Our target is a bacterial DUF503 domain-containing protein, with this sequence: MLVAICQIEMLIIDSHSLKDKRSVVKSLKERIRQKFNVSIAEVAENDHHSLALLGVAIVSNNKRHLEQIFTKILTFIEQDGRVEIVRQLFELG

We begin with a helical minibinder of 72 residues: MSSWREVARDAIEHLRGAARELEEDPDSPLVRRNYEEHVAIVEGLLRALRRDGDEAGLREIRREFRAIRRSQ

This is the structural model for those sequences.
Amino acid sequence: MLVAICQIEMLIIDSHSLKDKRSVVKSLKERIRQKFNVSIAEVAENDHHSLALLGVAIVSNNKRHLEQIFTKILTFIEQDGRVEIVRQLFELG
Amino acid sequence: MSSWREVARDAIEHLRGAARELEEDPDSPLVRRNYEEHVAIVEGLLRALRRDGDEAGLREIRREFRAIRRSQ
Repeated sequence: MLVAICQIEMLIIDSHSLKDKRSVVKSLKERIRQKFNVSIAEVAENDHHSLALLGVAIVSNNKRHLEQIFTKILTFIEQDGRVEIVRQLFELG
Repeated sequence: MSSWREVARDAIEHLRGAARELEEDPDSPLVRRNYEEHVAIVEGLLRALRRDGDEAGLREIRREFRAIRRSQ
């Protein structure tokens, strides 16, 4: 099995406080965990009220499938409508 | 770089759940495969913690991982 270690940096649209950010991020993380068999968490808390960095670990039999899963996660986040992806990183672990 | 500890803690929680399911249904190939997938995720995150030089995180996650593996 292969493991991908990924980062997704997001801008939370219309976030005016850390509370607004945390609510959106928590909701999105749980929906991703329910839809995909991945480990996910916010990578280091920060004081930004609208920027969040997610760390994701994905397992699959081959690299192409890992890339497909990552792409599906990105699409799922984009379709959510509450956030905008501003940076992404995919790396084999 | 950002710390991988929180992702690894999440992976440990998933592995613990997968281990419980395996104890309840040890002959299921699907349950066993799911357990093995979560083992692989934790092992990948241990490598990431080592690569980042997070010795405290590495010790914490390795301890939790070993405890779950011994209970199998």

The site is mostly a surface of strands. From the binder's first helix, Trp4 and Val7 rest against the target's Ile5, Gln7, Ser39 and Gly55, while Asp10 pairs with the target's Arg33. The second helix covers the target's Met1, Ala57 and Val59. All the structures and outcomes we discuss come from computation, and none has been measured.

Our first trial changes serine 2 to leucine and isoleucine 41 to tryptophan. Relative to the starting design, it is predicted to bind far worse. The binder's Ile41 sat against the target's Val59, and the variant has no reliable placement. A bulky indole may not fit there, though we cannot rule out the leucine in the opening loop.

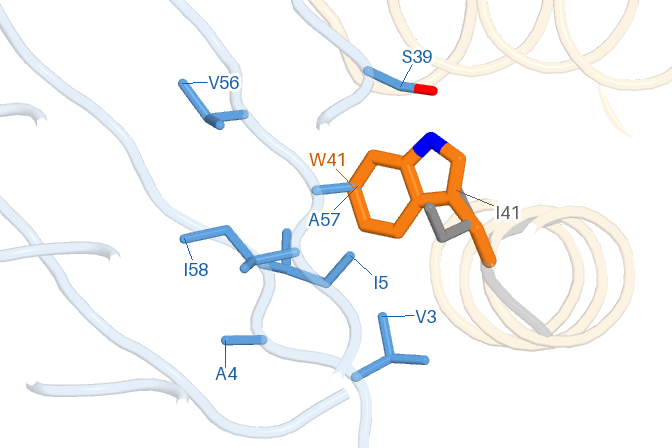
Isoleucine 41 to tryptophan, overlaid on the earlier pose near the target's Ile5 and Ala57, with the old side chain gray, the new one orange and target residues blue. Here and below, any dashes link polar atoms that lie close in one sampled model; some don't hold up in repeat predictions, and the text doesn't count them.

Next come glutamate 13 to alanine and alanine 40 to methionine. With these applied, predicted contact with the target weakens. The binder's Glu13 had no lasting partner, while its Ala40 lay against the target's Met1. The model cannot settle on a pose, so crowding at position 40 is only a guess.

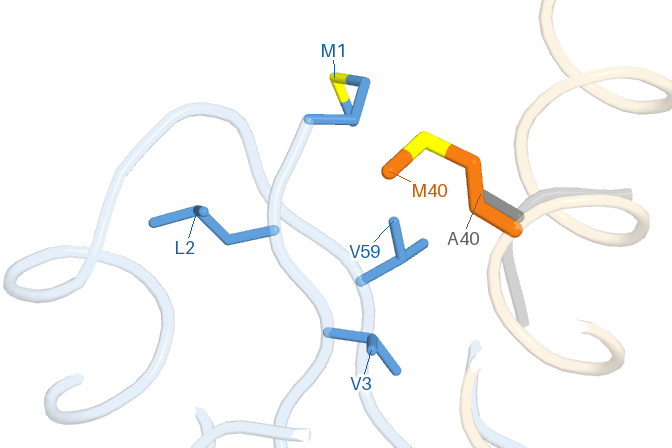
Alanine 40 to methionine, beside the target's Met1, Val3 and Val59.

Changing tryptophan 4 to tyrosine yields a tighter predicted binder. The smaller ring gives up the target's Gly55 but still lies on Ile5 and Gln7, and adds a hydrogen bond to Gln7. That mix of flat surface and polarity plausibly suits this spot, even though the binder's His38 loses its bond to the target's Asn37. We keep the tyrosine.

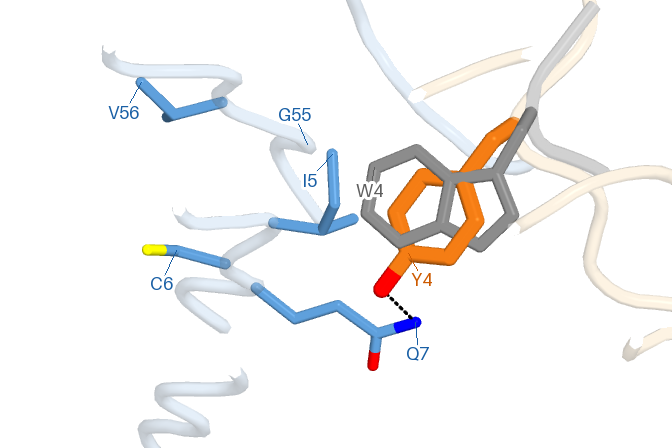
Tryptophan 4 to tyrosine, with the target's Ile5, Gln7 and Gly55.

Now take alanine 40 to tyrosine. Against the best design so far, it is predicted to bind worse. The ring touches the target's Met1, just as alanine did, and finds no new partner. Together with the methionine variant, this suggests that bulk buys nothing here.

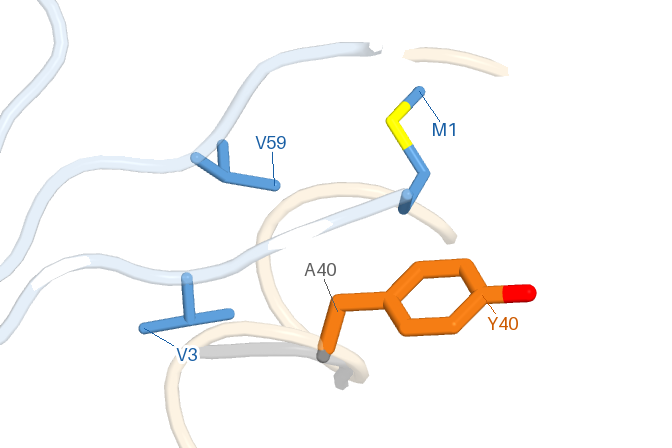
Alanine 40 to tyrosine, near the target's Met1, Val3 and Val59.

When we change glutamate 36 to methionine and leucine 45 to phenylalanine, modelled binding weakens sharply. The binder's Glu36 only grazed the target's Met1, but its Leu45 fitted against Ile5 and Ala57. No dependable pose remains. A rigid ring may fit that patch poorly, although the two mutations are not separated.

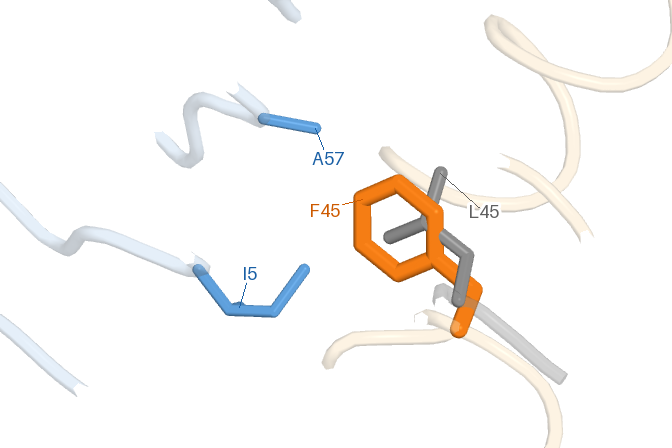
Leucine 45 to phenylalanine, with the target's Ile5 and Ala57.

The next trial combines tyrosine 4 to valine, aspartate 10 to alanine, alanine 11 to serine and arginine 33 to aspartate. It yields a far looser predicted binder, with no trustworthy pose. We have removed the ring on the target's Ile5, the carboxylate that engaged its Arg33 and Ile40 backbone, and the arginine that bonded to its Asn61. Any of those losses could matter.

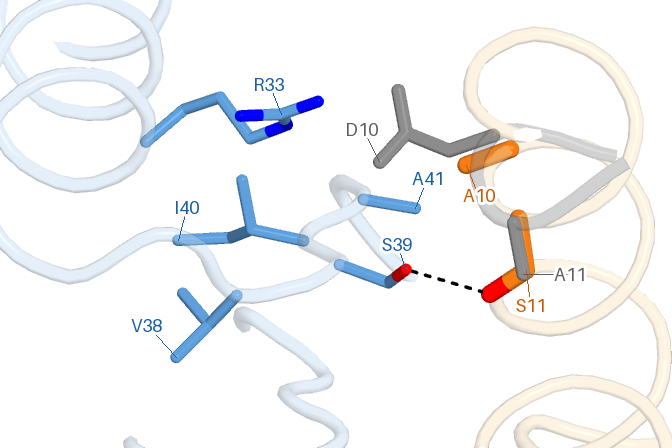
Aspartate 10 to alanine and alanine 11 to serine, by the target's Arg33, Ser39 and Ile40.

Consider histidine 38 to glutamine with serine 71 to alanine. This pair is predicted to bind better than the best design so far. Binder position 38 only brushes the target's Asn37 before and after, and position 71, in the third helix, stays out of steady contact. The contacts do not explain the gain, but both mutations carry forward.

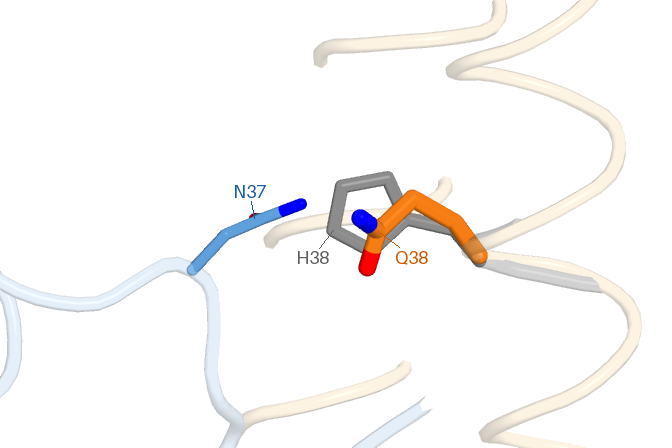
Histidine 38 to glutamine, next to the target's Asn37.

Apply tyrosine 4 to aspartate, arginine 33 to valine, glutamate 36 to alanine and arginine 47 to lysine, and predicted binding weakens greatly. The variant cannot be placed with confidence. Of these binder residues, only Tyr4 made substantial contact, with the target's Ile5, Gln7 and Val43. A short, charged group seems a poor match for that largely hydrophobic surface, though it is not tested alone.

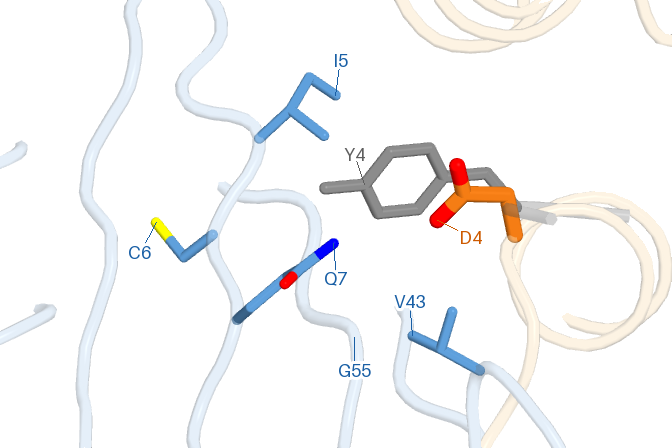
Tyrosine 4 to aspartate, overlaid on the earlier pose near the target's Ile5, Gln7 and Val43.

Valine 7 to alanine, together with asparagine 34 to valine, yields a much looser binder in the model. The binder's Val7 nestled against the target's Ser39, Ala41 and Gly55, whereas its Asn34 hardly reached Asn37. With no firm pose to inspect, we can only suspect that alanine leaves a gap over those small residues.

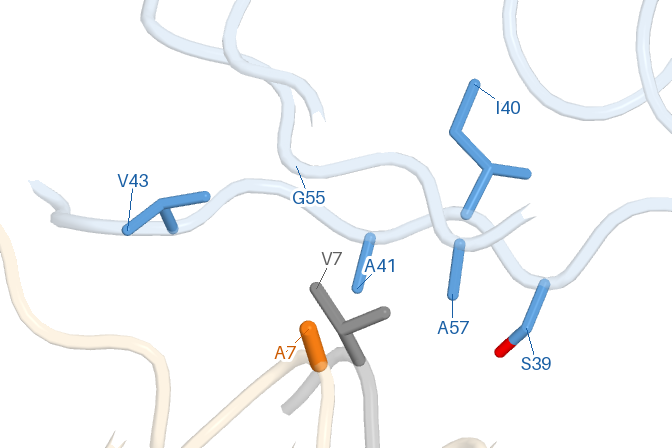
Valine 7 to alanine, among the target's Ser39, Ala41 and Gly55.

Then we have histidine 14 to arginine, in the first helix. Compared with the best design so far, it is predicted to bind far worse. Histidine made only glancing contacts. Arginine lies along the target's Arg33, Val38 and Ser39 and hydrogen bonds to Asn37 and the Val38 backbone. It also puts two positive charges close together, a possible cost, but the contacts alone do not account for so large a drop.

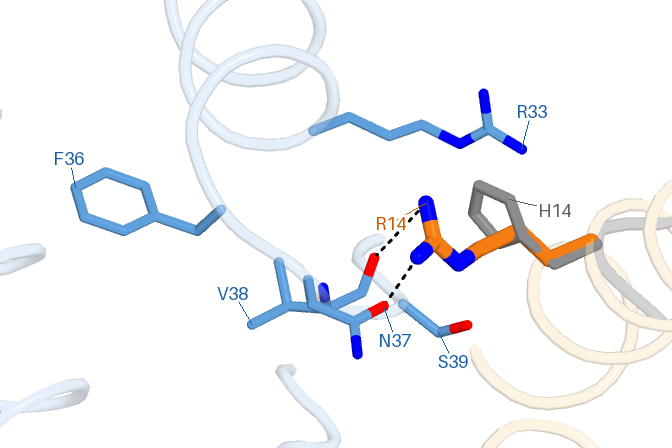
Histidine 14 to arginine, with the target's Arg33, Asn37, Val38 and Ser39.

With glutamate 6 to methionine and alanine 11 to leucine, computed binding falls steeply. These first-helix positions only skimmed the target, position 6 at Ala41 and Glu42 and position 11 at Ser39. The pose becomes uncertain, perhaps because there is little room for leucine so near the strand.

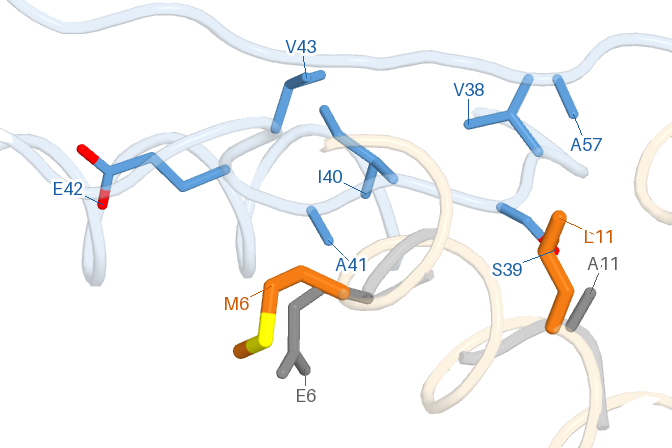
Glutamate 6 to methionine and alanine 11 to leucine, overlaid on the earlier pose along the target's Ser39, Ala41 and Glu42.

Pairing serine 2 to proline with histidine 14 to arginine yields a tighter predicted binder. The arginine makes the same hydrogen bonds as before and is still near the target's Arg33, so that repulsion cannot be decisive by itself. The binder's Asp10 now presses against the target's Arg33 and Ser39, and its Ala11 backbone bonds to Ser39. Proline, which just brushes the target's Val43, is the only difference from the arginine-only variant; perhaps it stiffens the opening loop. We keep both.

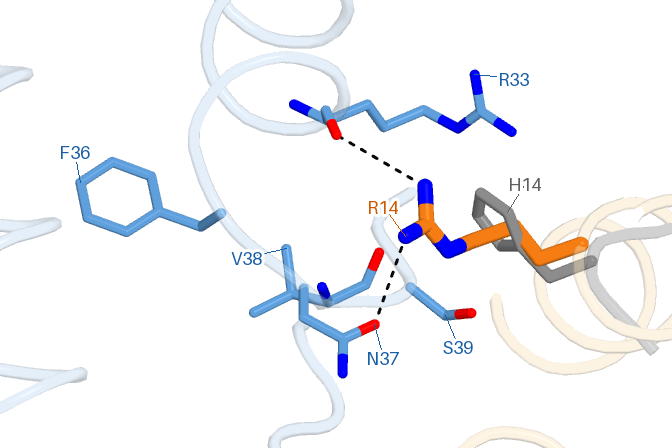
Histidine 14 to arginine, beside the target's Arg33, Asn37, Val38 and Ser39.

Next is serine 3 to asparagine, in that same loop. Relative to the best design so far, it is predicted to bind far worse. Either side chain makes only faint contact with the target's Val43, so the contacts offer no explanation.

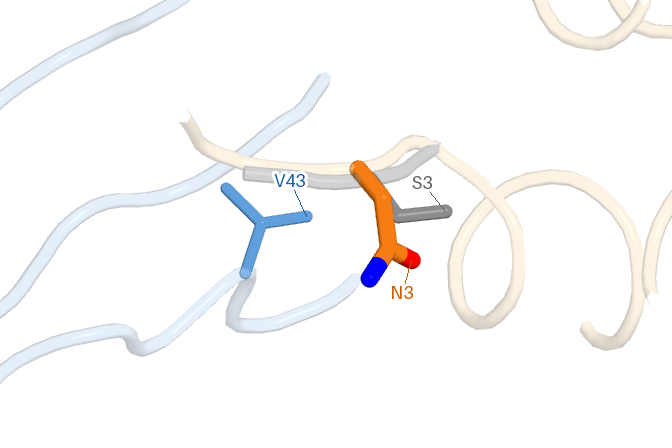
Serine 3 to asparagine, near the target's Val43.

When serine 3 to asparagine is applied with serine 28 to aspartate, predicted binding strengthens. Here the binder's Asn3 forms a backbone-to-backbone hydrogen bond with the target's Val43, and Pro2 settles against that valine. The binder's Tyr4 no longer leans on the target's Gln7, and its Arg14 is clear of the target's Arg33. Asp28 sits in a binder loop without steady contact, so its influence is presumably indirect. Both mutations stay.

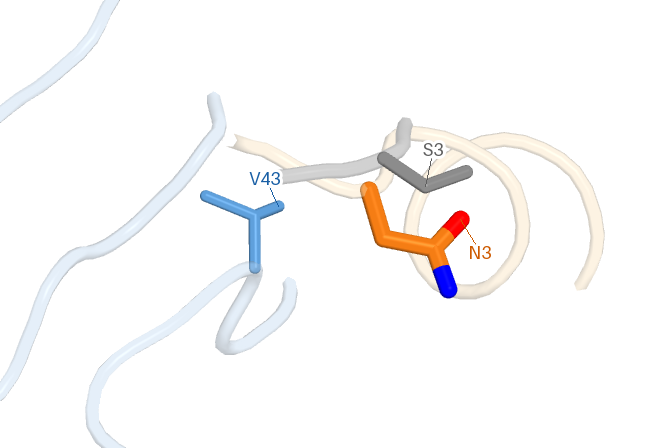
Serine 3 to asparagine, alongside the target's Val43.

Tyrosine 4 to asparagine, arginine 14 to asparagine, glutamate 36 to arginine and isoleucine 41 to leucine together yield a far looser predicted binder. The binder's Leu41 reaches the target's Ala57 as well as Val59, and its Arg36 remains peripheral. But Asn4 scarcely meets the target's Ile5, Asn14 holds only Ser39, and the opening loop lets go of Val43. Those losses probably outweigh the added contact.

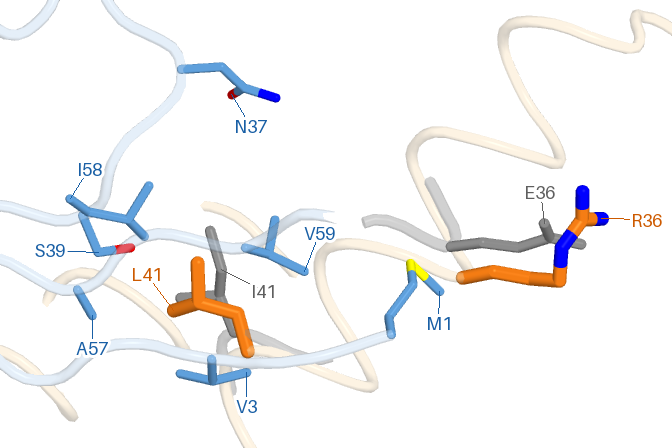
Isoleucine 41 to leucine and glutamate 36 to arginine, with the target's Met1, Ala57 and Val59.

Now we combine methionine 1 to glutamine, tyrosine 4 to tryptophan, aspartate 25 to histidine and alanine 48 to leucine. The result is predicted to bind better than the best design so far. The binder's Trp4 covers the target's Ile5, Gln7 and Gly55, without tyrosine's hydrogen bond, and Leu48 takes over from Leu45 in touching Ile5. Binder positions 1 and 25 make little or no contact, and hydrogen bonds to the target's Ser39 are lost. Tyrosine beat tryptophan earlier, so we cannot credit the ring alone. All four carry forward.

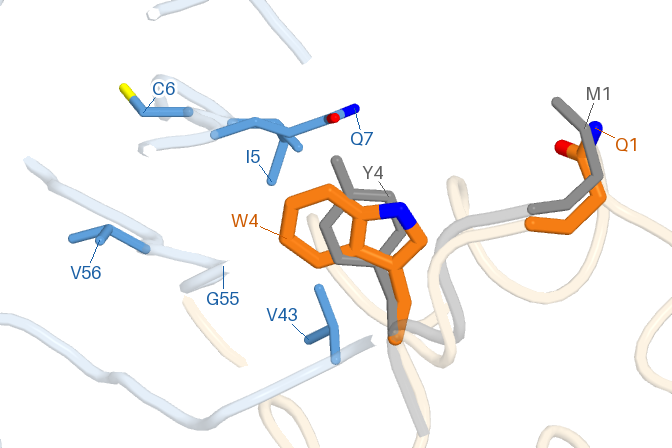
Tyrosine 4 to tryptophan and methionine 1 to glutamine, near the target's Ile5, Gln7, Val43 and Gly55.

When aspartate 10 to tryptophan is applied, predicted binding weakens drastically. The aspartate formed a salt bridge with the target's Arg33 and a hydrogen bond to the Ile40 backbone. Tryptophan is bulky and uncharged, which probably explains why no convincing pose survives.

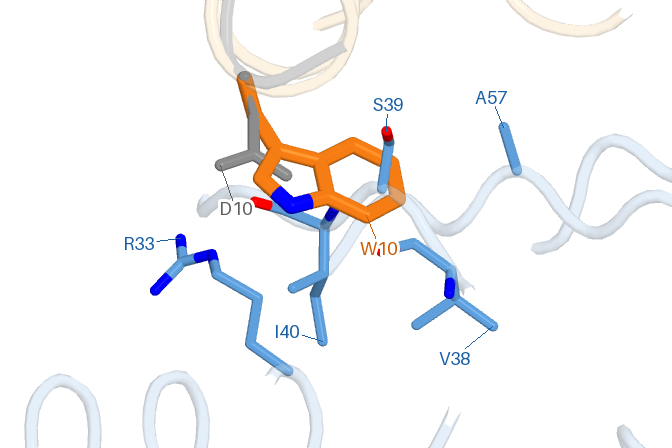
Aspartate 10 to tryptophan, overlaid on the earlier pose by the target's Arg33, Ser39 and Ile40.

The best design overall is therefore the one that gained Leu48, predicted to bind far better than our starting point: QPNWREVARDAIERLRGAARELEEHPDDPLVRRNYEEQVAIVEGLLRLLRRDGDEAGLREIRREFRAIRRAQ

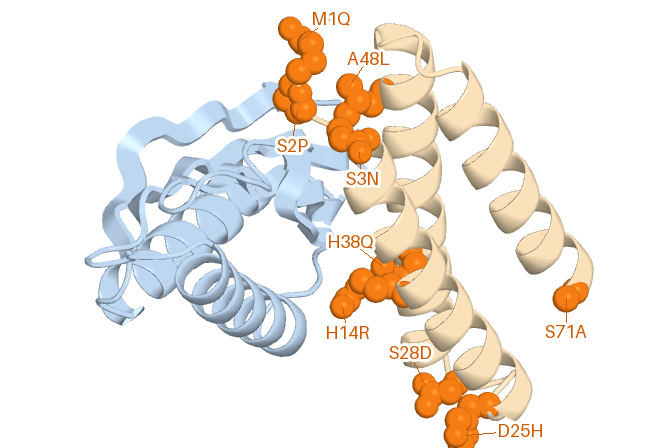
The final complex, with the target pale blue, the binder pale orange and side chains that differ from the start as orange spheres.

So what does this target want? The predictions favor an aromatic ring at binder position 4, over the target's Ile5 and Gln7, valine at 7 over its small strand residues, and aspartate at 10 facing its Arg33. Along the second helix, they favor a small Ala40 against the target's Met1 and aliphatic Ile41, Leu45 and Leu48 across its Val59, Ala57 and Ile5.

At the edges of the final model, the binder's Glu37 and Gln38 hydrogen bond to the target's Asn37, and its Arg51 pairs with the target's Glu91. The binder's Arg14, also on Asn37, and Asn3, on Val43, are favored only with their partner mutations. The predictions argue against enlarging position 40 or replacing the aspartate at 10 with a bulky ring and, less directly, against shrinking positions 4 and 7 or putting rings at 41 and 45.